The target was an HNH nuclease domain-containing protein from Yersinia.

Target sequence: MISTQKNREEKWLPVHGYEEFYAVSSSGLIRRIGKSNCLTQHADSDGYLYVTLCVKGKPTKKFVHRLVAYAFVFGAGESLQVNHIDGVKSNNAYSNLEWVTAKENIRHAFSTGLNRAGAHLTSGKKHMWFQGEVIATCIKSGKETVMQGAKDMRANGFTDSLVYRCVNGKLKHHKKHTFRRADADI

Starting minibinder sequence: MDKELLEAYKILKKYYKQEKPYTYRQDNEIDDAASEVVNKVWDKYSEQVDTDKLDDILAEIINARGQFKKKKAAIKKMIDFLENEVGISD

All structures and binding outcomes described here were computed predictions, not laboratory measurements.

The first round applied S35V/N39Q/T51V/D52M to the starting binder, the initial reference. S35 had hydrogen-bonded to target R165 and N39 to the backbone of target K170 and K172, while T51 grazed target K176 and D52 formed a salt bridge with it. Following these swaps, predicted binding was greatly reduced. No reliable pose emerged, and no single swap could be blamed.

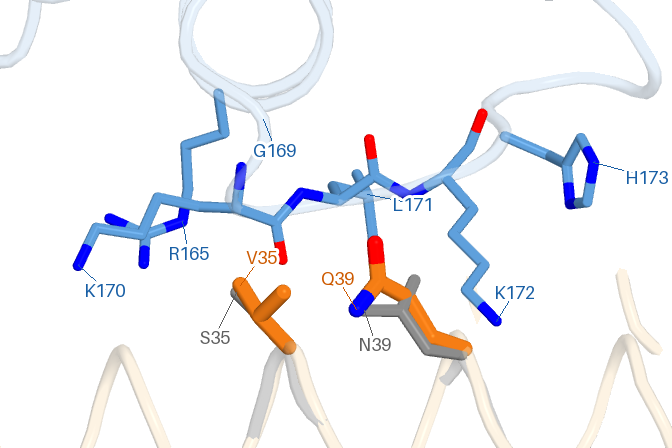
N39Q and S35V on the earlier pose near target R165 and K170–H173, with old side chains gray, new ones orange and target residues blue. Only one of the repeated predictions is pictured each time, with dashes for its possible hydrogen bonds; the text counts only contacts that most of the models share.

In E7K/Y24R/N28K/W42F, only W42 had held steady contacts, against target I139 and H173. Against the reference, the prediction was worse. F42 kept that packing and R24 reached target N83, N105 and H108, but K28 lay near target K170, suggesting repulsion between the lysines.

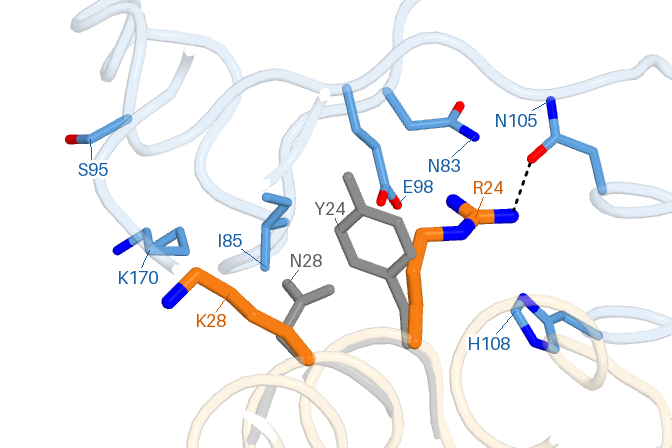
Y24R and N28K with target N83, N105, H108 and K170.

Y24A/D43M/D55S/R65M replaced two residues without steady contacts, along with D43, salt-bridged to target K172, and D55, hydrogen-bonded to the backbone of target K175. The variant's modelled grip loosened sharply. It had no dependable pose, perhaps because two carboxylates facing a lysine-rich loop were gone.

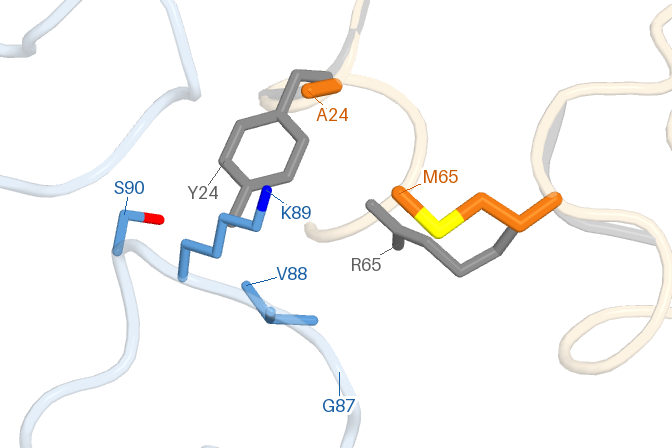
Y24A and R65M on the earlier pose, with target G87–S90.

V38I/D52E/D55A/L58F altered V38 and L58, which both rested on target L171, and the aspartates that engaged target K175 and K176. This variant was expected to bind far more weakly than the reference. It could not be placed reliably; crowding around target L171 was one possible cause.

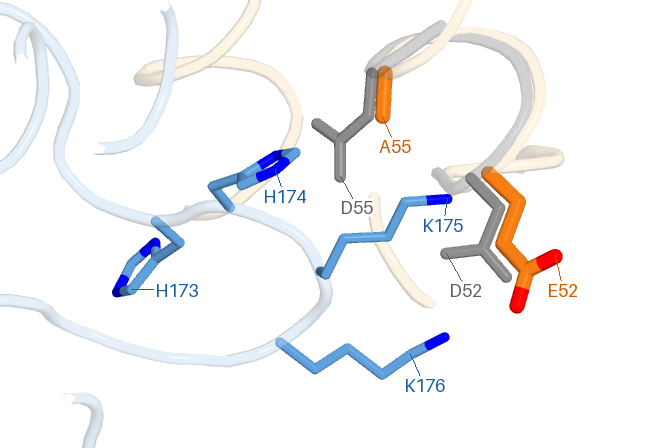
D52E and D55A on the earlier pose, with target H173–K176.

In Y24G/N28K/D55Q/R65F, only D55 had a steady partner, the backbone of target K175. Following these swaps, predicted binding was reduced. Q55 bonded instead to target H174 and the H173 backbone, and F65 met target L13 and P14. These gains may not have offset the lost salt bridges to target K175 and K176 and the original backbone bond.

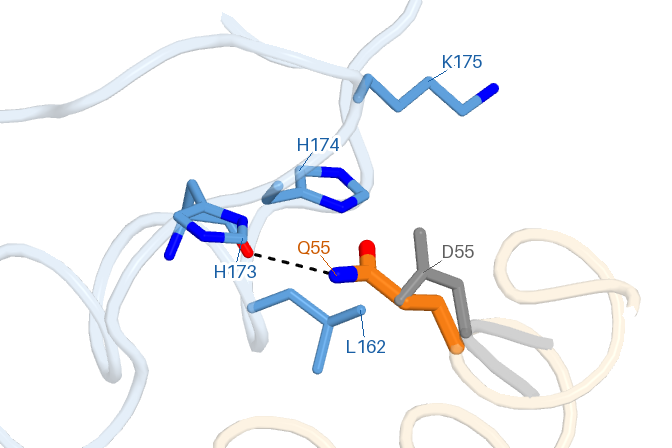
D55Q with target H173, H174 and K175.

S35W alone replaced the serine that hydrogen-bonded to target R165. Relative to the reference, the computed result was far worse. No credible pose remained, suggesting that a bulky indole could not stand in for a small hydroxyl here.

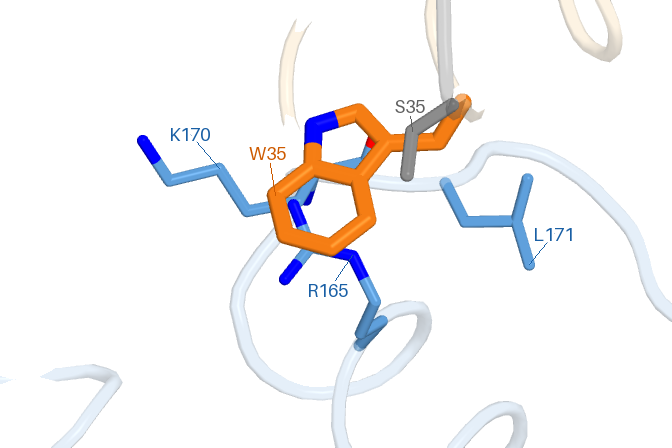
S35W on the earlier pose, with target R165, K170 and L171.

N39Y removed the asparagine that bonded to the target backbone at K170 and K172 and lay against L171 and K172. The predicted grip loosened drastically, leaving no trustworthy pose. Backbone hydrogen bonds demand precise geometry, which the short amide probably supplied and the aromatic ring could not.

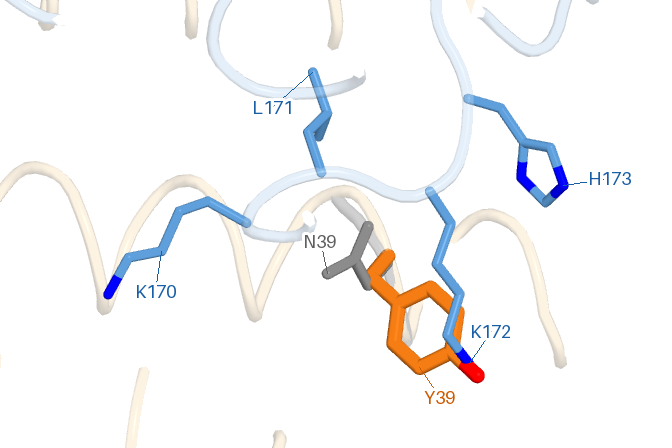
N39Y on the earlier pose, with target K170–H173.

V38I added one carbon to the binder side chain resting on target L171. The variant was expected to bind more weakly than the reference. I38 still touched that leucine but the pose moved, hinting that valine already filled the available space.

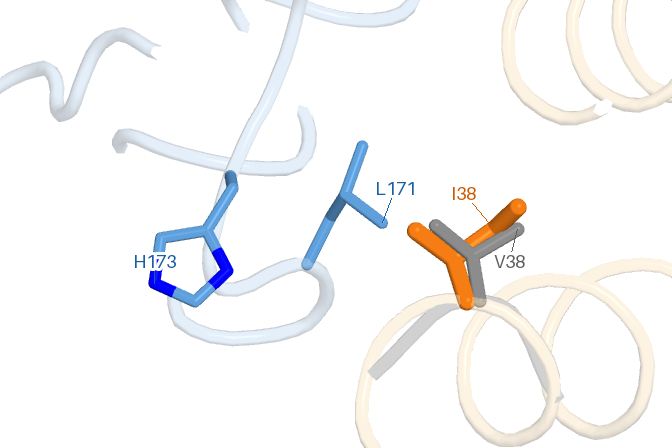
V38I with target L171 and H173.

Y24R/N28I/W42F/D52Y changed two unengaged residues, the tryptophan against target I139 and H173, and the aspartate paired with target K176. Following these swaps, predicted binding was essentially unaltered. R24 reached target N83, N105 and H108, I28 met target I85, and both new aromatic rings touched target K176. Losing the salt bridges to target K175 and K176 may have cancelled these gains.

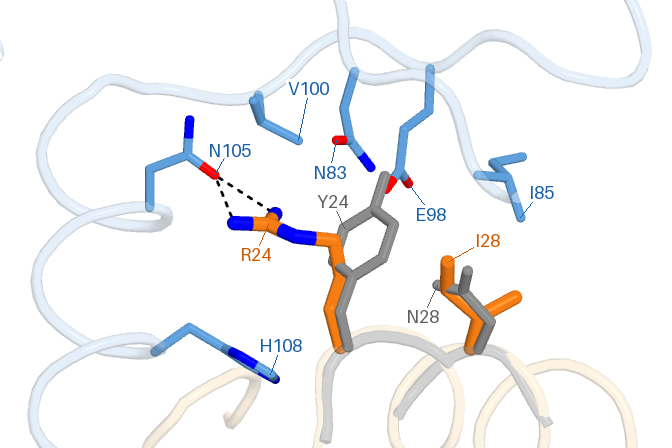
Y24R and N28I with target N83, I85, N105 and H108.

The next round tried Y24E/D31E/N39Q/I62R. Y24 had been unengaged, N39 had held the target backbone, and D31 had brushed target R165, against which binder I62 packed. The prediction fell far below the reference, without a reliable pose. A longer amide at 39 and a positive charge facing target R165 were both plausible causes.

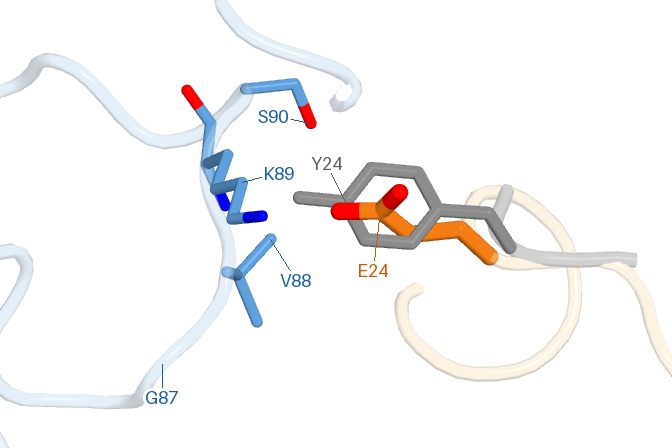
Y24E on the earlier pose, with target G87–S90.

D55E lengthened the acidic side chain bonded to the backbone of target K175. The modelled grip tightened, and this variant became the reference. E55 kept that bond while also packing against and hydrogen-bonding to target H174, so the extra methylene apparently let it serve both partners. In the shifted pose, binder D32 gained packing on target K170, whereas W42 left target I139 and binder D52 and D56 lost their salt bridges.

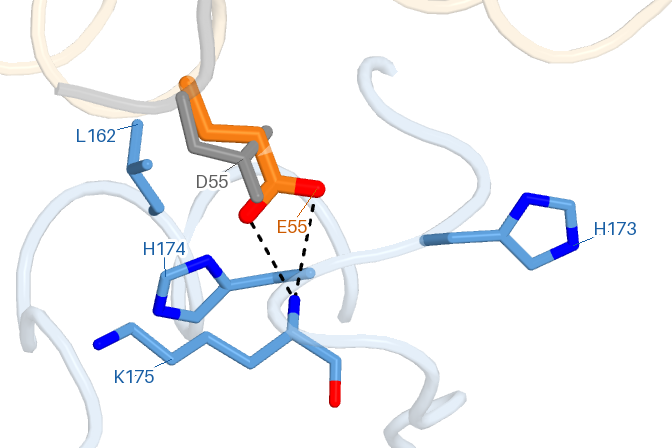
D55E with target H173, H174 and K175.

Y24K replaced a tyrosine that, in the new reference, lay against target V100. The variant was expected to bind about as tightly. K24 found no steady partner, implying that the tyrosine contact had contributed little.

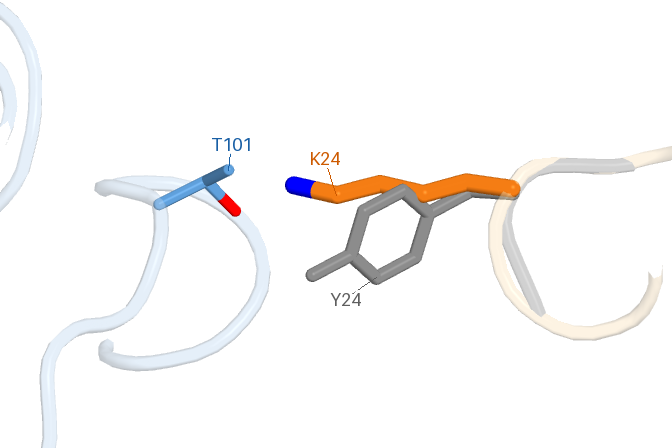
Y24K with target T101.

D32Q neutralized the aspartate that formed salt bridges with target R165 and K170. Following this swap, predicted binding was reduced. Q32 offered only a hydrogen bond to target R165, suggesting that this basic pair favored a negative charge.

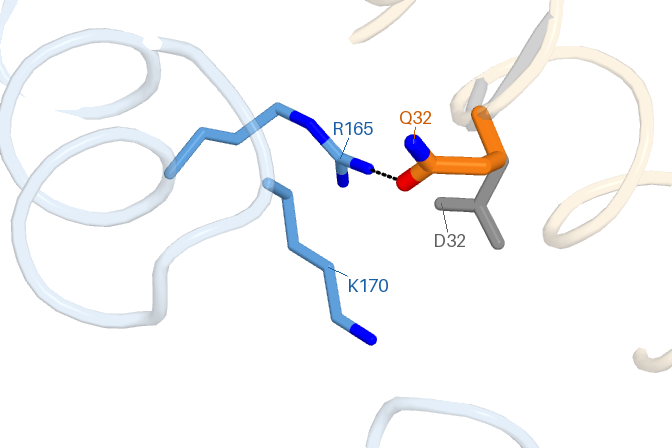
D32Q with target R165 and K170.

Y22V changed a binder loop residue with no lasting target contact. The computed outcome was roughly equivalent to the reference. V22 was likewise unengaged, consistent with a position outside the interface.

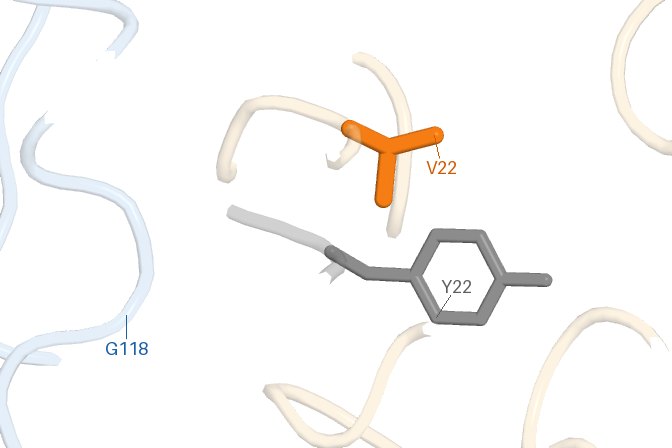
Y22V with target G118.

I62K replaced the isoleucine lying against target R165. The predicted grip loosened greatly. K62 still packed there but brought its positive charge beside the arginine, and binder K40 now approached target K172. Repulsion was the likely cost.

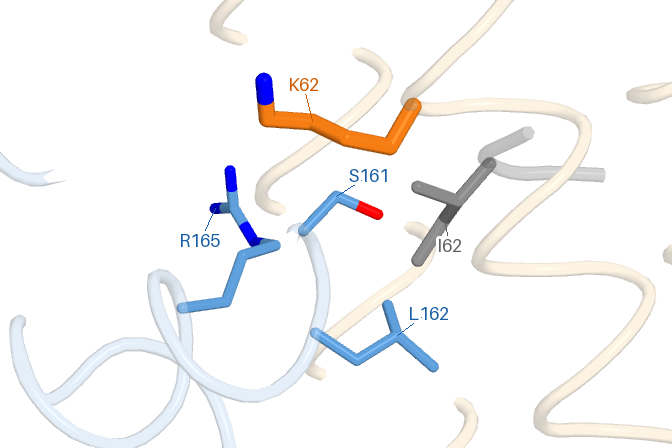
I62K with target S161, L162 and R165.

D27R/K40R/S46Q/N63E altered three unengaged residues and N63, which hydrogen-bonded to target S161. The variant was expected to bind more tightly, and all four swaps joined E55 in the reference. E63 kept the bond and added packing on target S161, while R27 and Q46 made no steady contact. That packing may have helped, but E63 lay near target D160 and R40 near target K172, both like-charge pairings, so the contacts did not fully explain the gain.

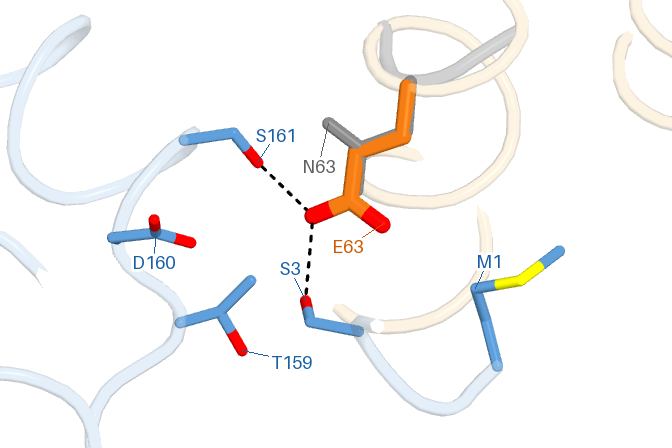
N63E with target T159, D160 and S161.

Y24F/N39M/D43N/E55D changed the now unengaged Y24, the backbone-binding N39, and the acids that held target K172 and H174. Following these swaps, predicted binding was sharply reduced. Although F24 met target E98, M39 packed without hydrogen bonds, N43 lost target K172, and D55 no longer reached target H174. These polar losses probably acted together.

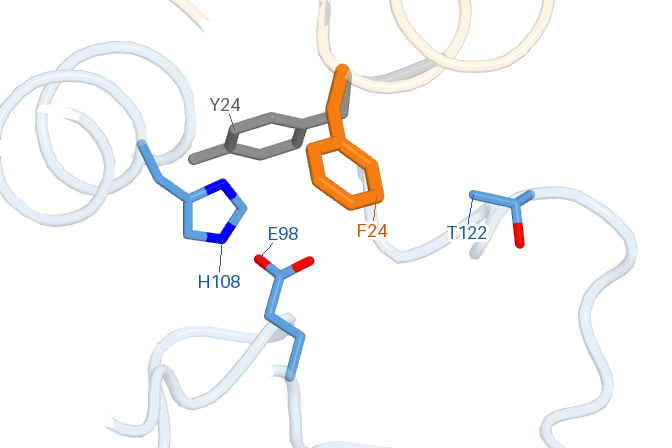
Y24F with target E98, H108 and T122.

Y24L/D32E/D43S/E63M replaced Y24 and three binder acids: D32 at target R165 and K170, D43 at target K172, and E63 at target S161. Against the reference, the prediction was far worse. E32 preserved its salt bridges, but L24 and S43 had no steady partner and M63 only skimmed target S161. This pointed toward positions 43 and 63 without isolating either.

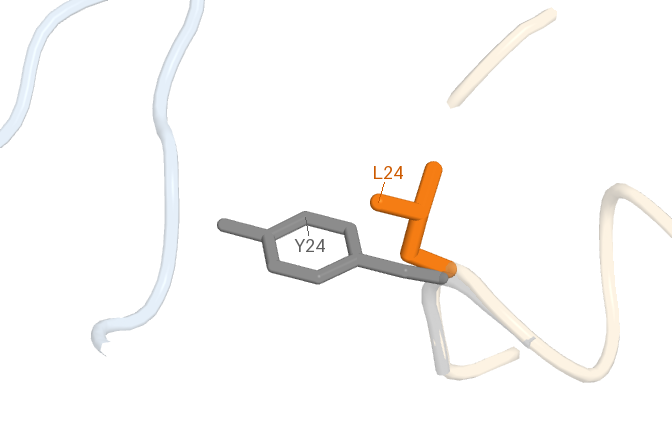
Y24L, with no target residue close enough to be drawn.

The best design overall carried D27R/K40R/S46Q/D55E/N63E and was predicted to bind far better than the start, with a confidently modelled interface.

Its sequence was: MDKELLEAYKILKKYYKQEKPYTYRQRNEIDDAASEVVNRVWDKYQEQVDTDKLEDILAEIIEARGQFKKKKAAIKKMIDFLENEVGISD

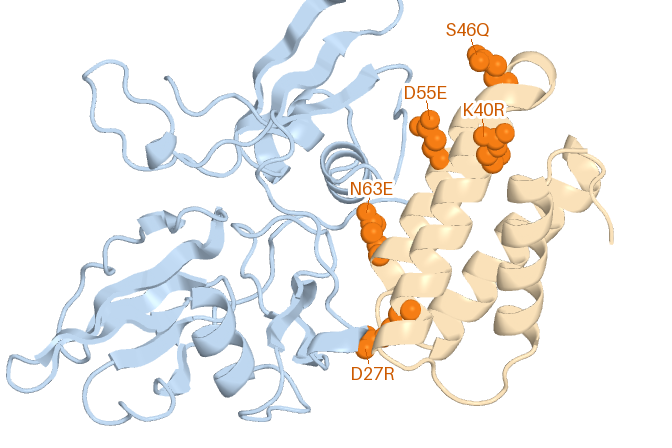
The final complex, with the target pale blue, the binder pale orange and side chains that differ from the start as orange spheres.

The predictions favored a binder whose second and third helices presented acidic groups around a compact hydrophobic patch, facing the target's D160–R165 helix and K170–K176 loop. The preferred acids were D32 for target R165 and K170, D43 for target K172, and E55 for target H174 and the K175 backbone; D55E was the only improvement traced to a single swap. Binder S35 and N39 supplied hydrogen bonds from short polar side chains, and position 63 appeared to need a hydrogen-bonding partner for target S161. Nonpolar packing came from binder V38, L58 and A59 over target L171 and L162, W42 against target I139, H173 and K176, and I62 against target R165. The predictions disfavored added bulk at binder positions 35, 38 and 39, a positive charge at 62, and loss of the negative charge at 32 or, less certainly, 43. Extra contacts from positions 24 and 28 brought no evident benefit.